# Designing a Minibinder Against a YfiR Family Protein

The surface that this minibinder covered lay near the C-terminus of its target, a YfiR family protein from Pseudomonadota. There, a strand, short helices and a connecting loop presented a hydrophobic patch bordered by charged and polar side chains. None of the binders described here was made or tested, and all structures and outcomes were computed.

Target sequence: MRQVVLGIISFTRWPTTPVHLHLCVTGRPDYAAGLTDTLQAGSTVLDVQRVRFDDLALGIACDVVYLGTLANGERTRVRAALAGHPVLTIAEHDPSCTAGSMFCLTVESERVTFEINLDAVARSGVRVHPNVLNLARPPVTP

Starting binder sequence: SKREIFLSKYKSYTAEAEAKGSESFLRVAEDLFEQFEEDENPDENIDGYIAWLDLAYSEFLAQ

Predicted structure:
Amino acid sequence: MRQVVLGIISFTRWPTTPVHLHLCVTGRPDYAAGLTDTLQAGSTVLDVQRVRFDDLALGIACDVVYLGTLANGERTRVRAALAGHPVLTIAEHDPSCTAGSMFCLTVESERVTFEINLDAVARSGVRVHPNVLNLARPPVTP
Amino acid sequence: SKREIFLSKYKSYTAEAEAKGSESFLRVAEDLFEQFEEDENPDENIDGYIAWLDLAYSEFLAQ
Repeated sequence: MRQVVLGIISFTRWPTTPVHLHLCVTGRPDYAAGLTDTLQAGSTVLDVQRVRFDDLALGIACDVVYLGTLANGERTRVRAALAGHPVLTIAEHDPSCTAGSMFCLTVESERVTFEINLDAVARSGVRVHPNVLNLARPPVTP
Repeated sequence: SKREIFLSKYKSYTAEAEAKGSESFLRVAEDLFEQFEEDENPDENIDGYIAWLDLAYSEFLAQ
């Protein structure tokens, strides 16, 4: 889990290129145990914090939002709070990746994979390098 | 070359999306093309650009 999240962050650029990123965990996560305290994504330091889904400052306080399980109304409020802010969004339990997050994780016993919502990426205010697709799957043929 | 393949796909896919009015695909493709233009070493990353464009196109076709 942690390695995939850090990998996605390492392929993402924010407009201000901050030295410290704020990773906010919200909702009811099942797989976020490794997202605690302070982490490193390459040379970038991430400060991890737990934030309520209804915190009006989400878009200002957070550079990355990790979404645990949320009800439909809760997801709508999170999306509204993030709109117009350069925030990377990563969700659990959205396998079709249609609920508005940029990346949607699927956790299996042996690995973590993700789907990408390309329209959400294009609307996000952050820039994601296309080579992030290399994290999703190993090459099938050389 | 793979750069020529990318540019040919970009031109063809955007023309189709414009004809069918897909704002979503056009937004995704424009953002990707801007990133491609700014890339100092696009040949190193060209497989990623093609894969991203093809993924967006497959989603457009599925609508």

The binder had 63 residues, so every residue numbered above 100 belongs to the target. On the binder's second helix, Ser24 and Arg27 engaged Asp119, Val28 lay against Leu118, and Asp31 and Glu38 formed salt bridges with Arg127. Gln35 hydrogen-bonded to the backbone of Val128. On the third helix, Asn45 bonded to His129 and Asn131, Tyr49 rested on Pro130, and Leu55 met Leu118. Trp52 spanned Ile116, Leu118, Val121, Val128, Pro130, Val132 and Leu133.

A script chose the mutations and applied them to the running best, which at first was the starting design.

## Mutant 1

Benchmarked against the running best, the Arg27His, Gln35Asn and Asn45Glu mutant ranked lower for predicted binding. His27 still touched Ala122 but lacked arginine's salt bridge to Asp119. Asn35 kept the bond to the Val128 backbone while losing contact with Arg127, and Glu45 bonded to Asn131 but no longer to His129. Each position gave something up, so none could be blamed alone. The starting design was retained.

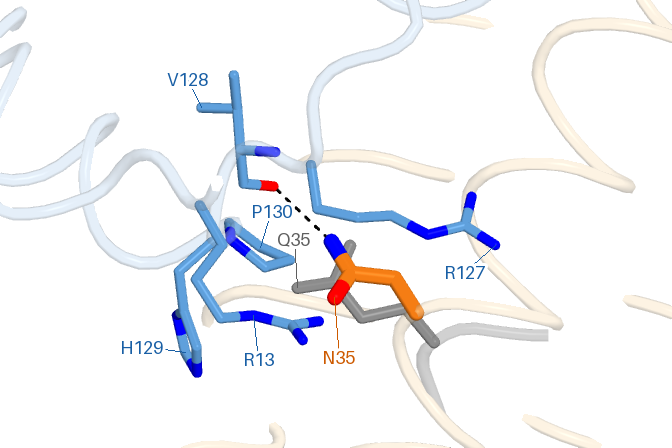
Gln35Asn beside target Arg13, Arg127, Val128, His129 and Pro130, with the old side chain in gray, the new one in orange and target residues in blue. Only one of the repeated predictions is pictured each time, with dashes for its possible hydrogen bonds; the text follows the consensus of the predictions, so the two can differ.

## Mutant 2

After Arg27Gln, Gly48Ala and Leu55Gln, the binder was predicted to bind far more loosely, and the mutations were dropped. Neutral Gln27 lost the Asp119 salt bridge and only grazed Ala122. Ala48 added packing against Pro130 and Asn131, while Gln55 placed a polar amide against hydrophobic Leu118. The Asn45 bond to His129 and the Trp52 contact with Val121 also disappeared. Together, these costs probably outweighed the added packing.

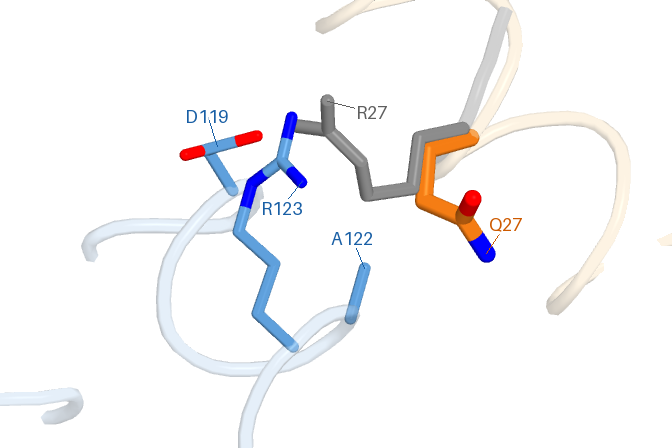
Arg27Gln with target Asp119, Ala122 and Arg123.

## Mutant 3

With Arg27Tyr, Gln35Glu and Ala56Met, the binder's modelled engagement with the target faded. Tyr27 kept only the contact with Ala122. Glu35 exchanged its backbone bond for a bond to His129 and salt bridges to target Arg13 and Arg127, and Met56 reached Ile116 and Leu118. However, Asn45 let go of His129, and Trp52 of Leu118. The new contacts apparently did not repay those displaced, and the mutant was set aside.

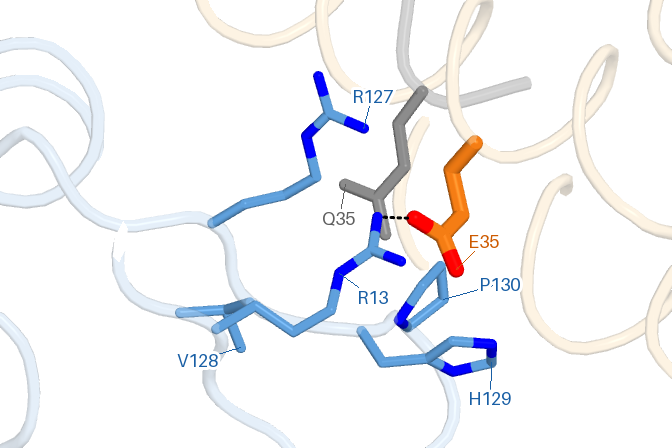
Gln35Glu with target Arg13, Arg127, Val128, His129 and Pro130.

## Mutant 4

Gln35Asp versus the running best gave a large predicted binding advantage to the running best. The shorter Asp35 formed a salt bridge with Arg127 but lost the bond to the Val128 backbone. Meanwhile, binder Asp31 lost its own bridge to Arg127, Asn45 its bond to His129, and Trp52 its contact with Ile116. This single mutation suggested that another acid near Arg127 competed with existing partners and unsettled its neighbors.

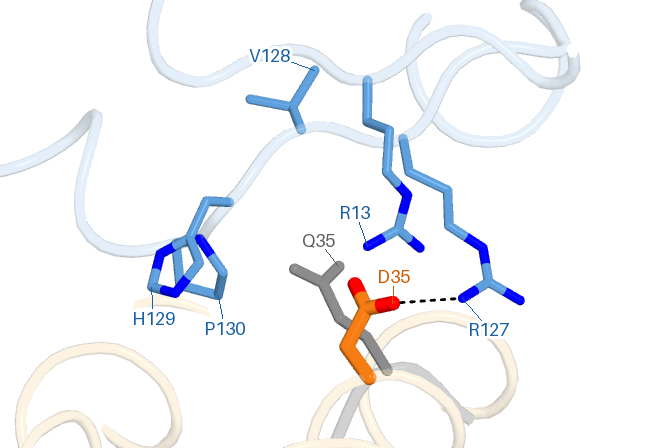
Gln35Asp with target Arg13, Arg127, Val128, His129 and Pro130.

## Mutant 5

The Ser24Ala, Phe33Tyr and Gln35Leu form of the binder was predicted to grip the target far less tightly. Ala24 had no hydroxyl to offer Asp119, and Leu35 lay against Arg127 but could not bond to Val128. The salt bridge from Asp31 to Arg127 was also lost, while binder position 33 made no lasting contact before or after. The missing polar interactions were a plausible cause, and none of the mutations was kept.

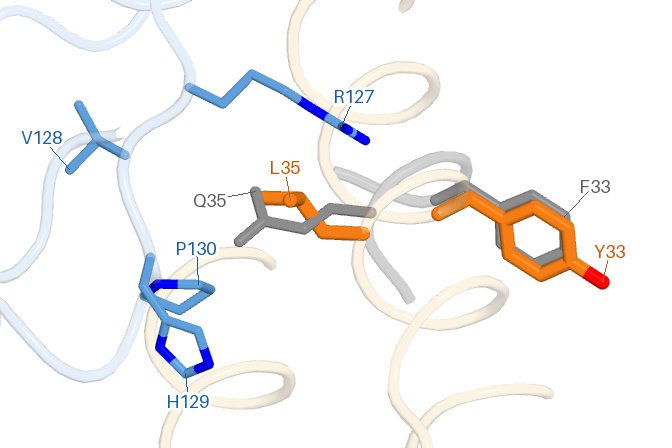
Gln35Leu and Phe33Tyr with target Arg127, Val128, His129 and Pro130.

## Mutant 6

Given Gln35Glu and Trp52Met, the binder was expected to bind the target much worse. The mutant could not be placed reliably on the target, so its contacts were unknown. A flexible methionine would probably cover less of the hydrophobic patch than the broad indole ring had, although the acid at binder position 35 may also have contributed. Both mutations were discarded.

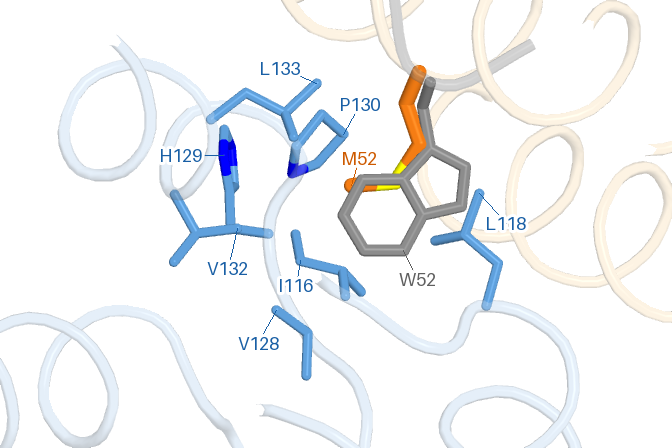
Trp52Met with target Ile116, Leu118, Val128, His129, Pro130, Val132 and Leu133.

## Mutant 7

Benchmarked against the running best, the Val28Met and Leu55Ile mutant ranked far lower for computed binding. Both original residues had rested on Leu118, but no dependable arrangement emerged for their replacements. Methionine is longer than valine, and isoleucine branches closer to the backbone than leucine, so preserving hydrophobicity without preserving shape may have been insufficient. The starting design stood.

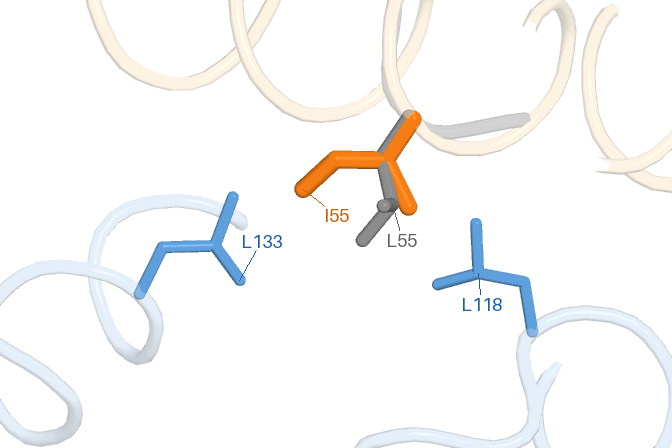
Leu55Ile, laid onto the earlier design's pose, with target Leu118 and Leu133.

## Mutant 8

After Ser24His, Val28Leu and Ala51Tyr, the binder was predicted to bind much more loosely. Previously, Ser24 had bonded to Asp119, Val28 had touched Leu118 and Asp119, and Ala51 had just brushed Leu133. Every replacement was larger, which made crowding a possible explanation, but the modelled complex was too uncertain to confirm it. The mutant was dropped.

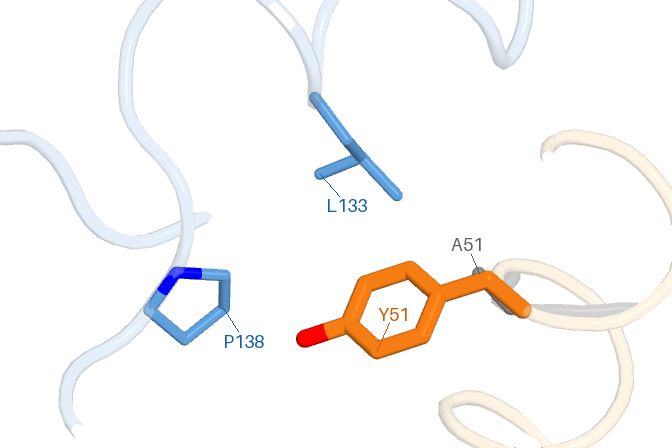
Ala51Tyr with target Leu133 and Pro138.

## Mutant 9

The Asn45Gln mutant's predicted engagement with the target weakened. Gln45 preserved the packing and hydrogen bond with His129 but lost the bond to Asn131, and binder Gln35 slipped off Arg127. Glutamine carries the same amide one methylene farther out, so the shorter reach of asparagine seemed better suited to bonding with both target residues. Asn45 stayed.

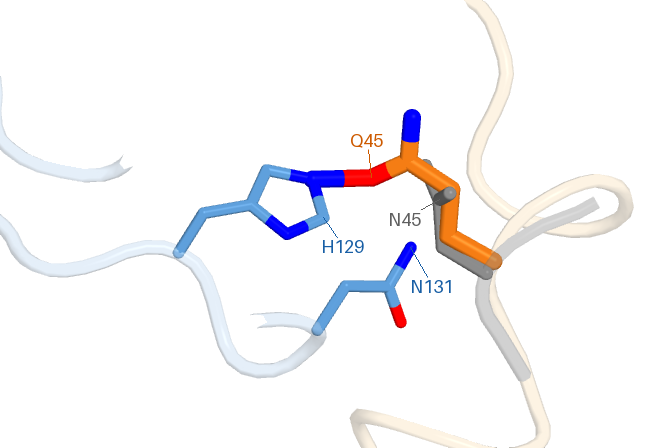
Asn45Gln with target His129 and Asn131.

## Mutant 10

Arg27Lys with Tyr49Gln, set against the running best, left the running best far ahead in predicted binding. Lys27 touched Ala122 and Arg123 but, despite its charge, made no salt bridge to Asp119. Gln49 scarcely reached Pro130, where the aromatic ring had rested, and Asp31 lost its bridge to Arg127. Either mutation could have been responsible, and neither was kept.

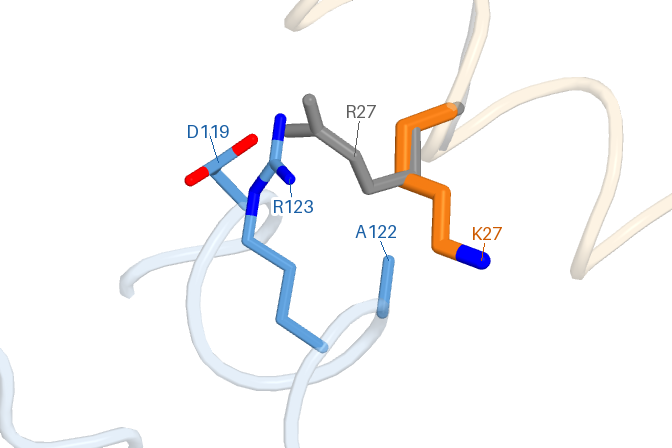
Arg27Lys with target Asp119, Ala122 and Arg123.

## Mutant 11

The Ser24Glu and Ala51Asp form of the binder gripped the target far less tightly in the predictions, and it was discarded. No trustworthy binding geometry was obtained. Judging from the earlier structure, Glu24 would have faced the like charge of Asp119, and Asp51 would have put a carboxylate near hydrophobic Leu133. Both were plausible penalties.

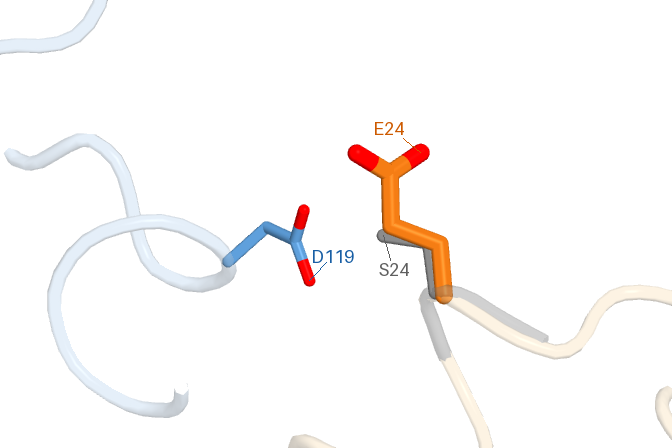
Ser24Glu, laid onto the earlier design's pose, with target Asp119.

## Mutant 12

Given Gln35Met, Ala51Leu and Glu59Lys, the binder was expected to bind the target worse. Leu51 gained packing against Leu133, and Lys59 touched Leu118 and formed a salt bridge with Glu115. Against this, Met35 lost the bond to the Val128 backbone, Asn45 its bond to His129, and Trp52 its contact with Ile116. The combined result could not separate helpful mutations from harmful ones, and the starting design remained the running best.

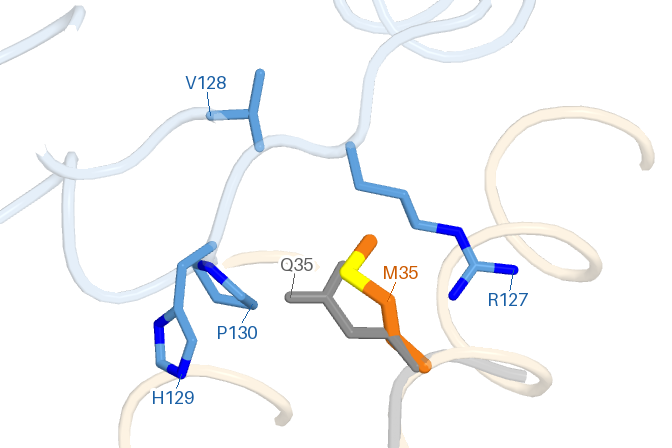
Gln35Met with target Arg127, Val128, His129 and Pro130.

## Mutant 13

Benchmarked against the running best, the Asp31Tyr and Gly48Ser mutant ranked higher for predicted binding. Tyr31 gave up the salt bridge to Arg127, but it lay against Val121, Ala122 and Arg127 and hydrogen-bonded to the backbones of Val126 and Val128. Where glycine had hardly touched the target, Ser48 met Pro130 and Asn131 and bonded to the latter.

Both replacements combined packing with hydrogen bonding, which apparently outweighed the loss of Trp52 contacts with Ile116 and Val132. Their separate contributions were unresolved, and both were carried forward in the new running best.

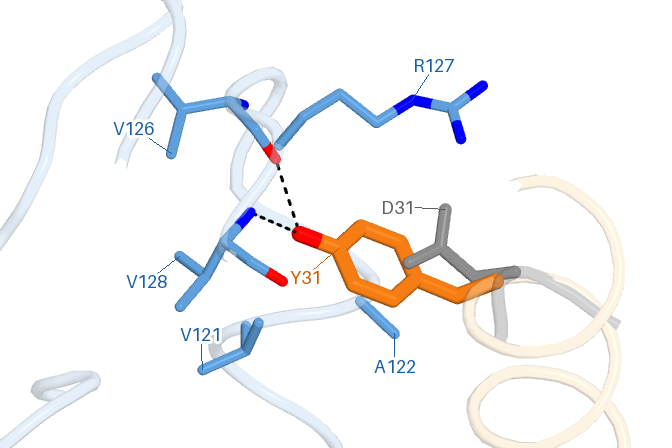
Asp31Tyr with target Val121, Ala122, Val126, Arg127 and Val128.

## Mutant 14

After Tyr49Phe, the binder was predicted to bind about as before. Phe49 rested on Pro130 as tyrosine had, and binder Asp39 gained a hydrogen bond to His129 without evident benefit. The ring therefore seemed to supply the useful contact, with the hydroxyl dispensable. The running best was unchanged and kept Tyr49.

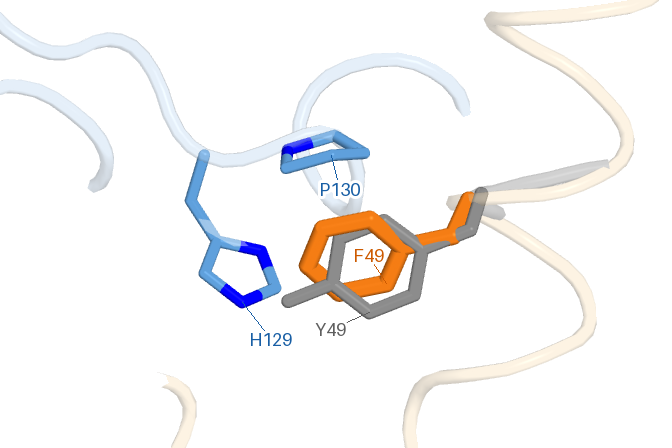
Tyr49Phe with target His129 and Pro130.

## Mutant 15

The Glu59Arg mutant's modelled engagement with the target intensified. Glu59 had only skimmed Ile116 and Leu118, whereas Arg59 formed a salt bridge with Glu115 and a hydrogen bond to the Ile116 backbone. A long, positive side chain probably suited this strand because it could both pair with the acid and donate a bond to the main chain. Arg59 joined the running best.

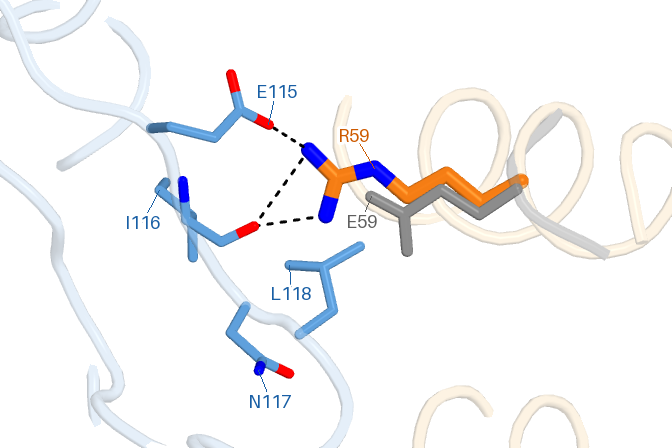
Glu59Arg with target Glu115, Ile116, Asn117 and Leu118.

## Mutant 16

Gln35Val, Pro42Val and Tyr49Phe versus the running best gave the predicted binding advantage to the mutant. Val35 made only glancing contacts and gave up glutamine's bond to the Val128 backbone, a loss perhaps tolerable now that Tyr31 bonded there. Binder position 42 had no persistent target contact in either form. Phe49 touched His129 as well as Pro130, Asp39 bonded to His129, and Asn45 settled against Asn131. However, Tyr31 lost its bond to Val126, and Leu32 left Pro130.

The contacts did not clearly explain the gain or single out one mutation. All three were carried forward.

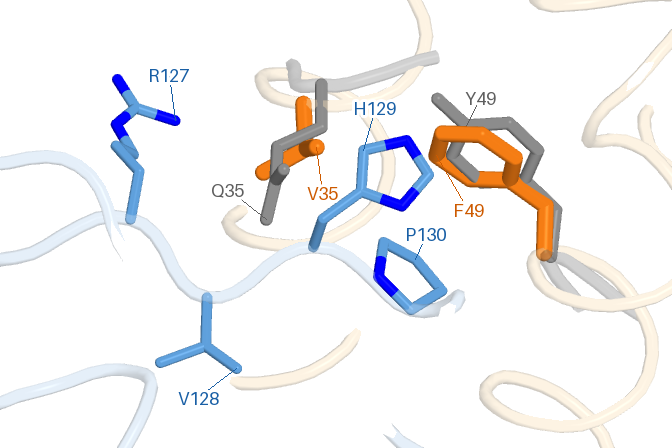
Gln35Val and Tyr49Phe with target Arg127, Val128, His129 and Pro130.

## Mutant 17

The Val35Asp and Asp39Thr form of the binder was computed to grip the target less tightly. Asp35 formed salt bridges with target Arg13 and Arg127, and Tyr31 gained bonds to Val126 and Arg127, but Glu38 lost its bridge to Arg127. His129 lost both its bond from binder position 39 and its contact with Phe49. Competition for Arg127 and poorer coverage of His129 may each have contributed, and neither mutation was kept.

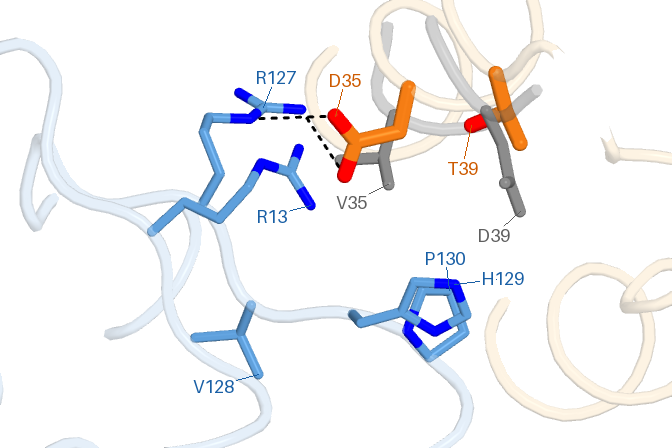
Val35Asp and Asp39Thr with target Arg13, Arg127, Val128, His129 and Pro130.

## The final design

Mutant 16 was the best design overall. It carried Asp31Tyr, Gln35Val, Pro42Val, Gly48Ser, Tyr49Phe and Glu59Arg, ranked far above the starting design for predicted binding, and had a confidently modelled interface.

Final binder sequence: SKREIFLSKYKSYTAEAEAKGSESFLRVAEYLFEVFEEDENVDENIDSFIAWLDLAYSRFLAQ

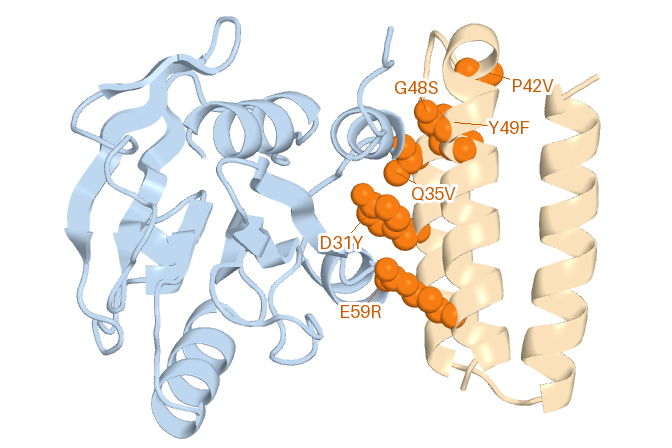
The whole final complex, with the target in pale blue, the binder in pale orange and side chains that differ from the start as orange spheres.

## What this target wants from a binder

The predictions favored a hydrophobic center built on binder Trp52, with Val28 and Leu55 against target Leu118 and an aromatic ring at binder position 49 against Pro130. Mutants that departed from these choices fared much worse, although each carried other mutations too.

Around that center, they favored polar side chains of suitable reach. On the binder, Tyr31 combined packing with a bond to the Val128 backbone, while Asp39, Asn45 and Ser48 engaged the target stretch from His129 to Asn131. Arg27 and Arg59 paired with Asp119 and Glu115, respectively, and Glu34 and Glu38 with Arg127. Single mutations directly supported asparagine at position 45 and arginine at position 59.

The predictions disfavored mutants that replaced binder Ser24 or Arg27 or enlarged Ala51, though these changes were never isolated. Binder position 35 accommodated glutamine, or valine in a design containing Tyr31, but every mutant with an acid there ranked lower, even when it formed new salt bridges. On this surface, a new charge pair had to be weighed against the contacts it displaced.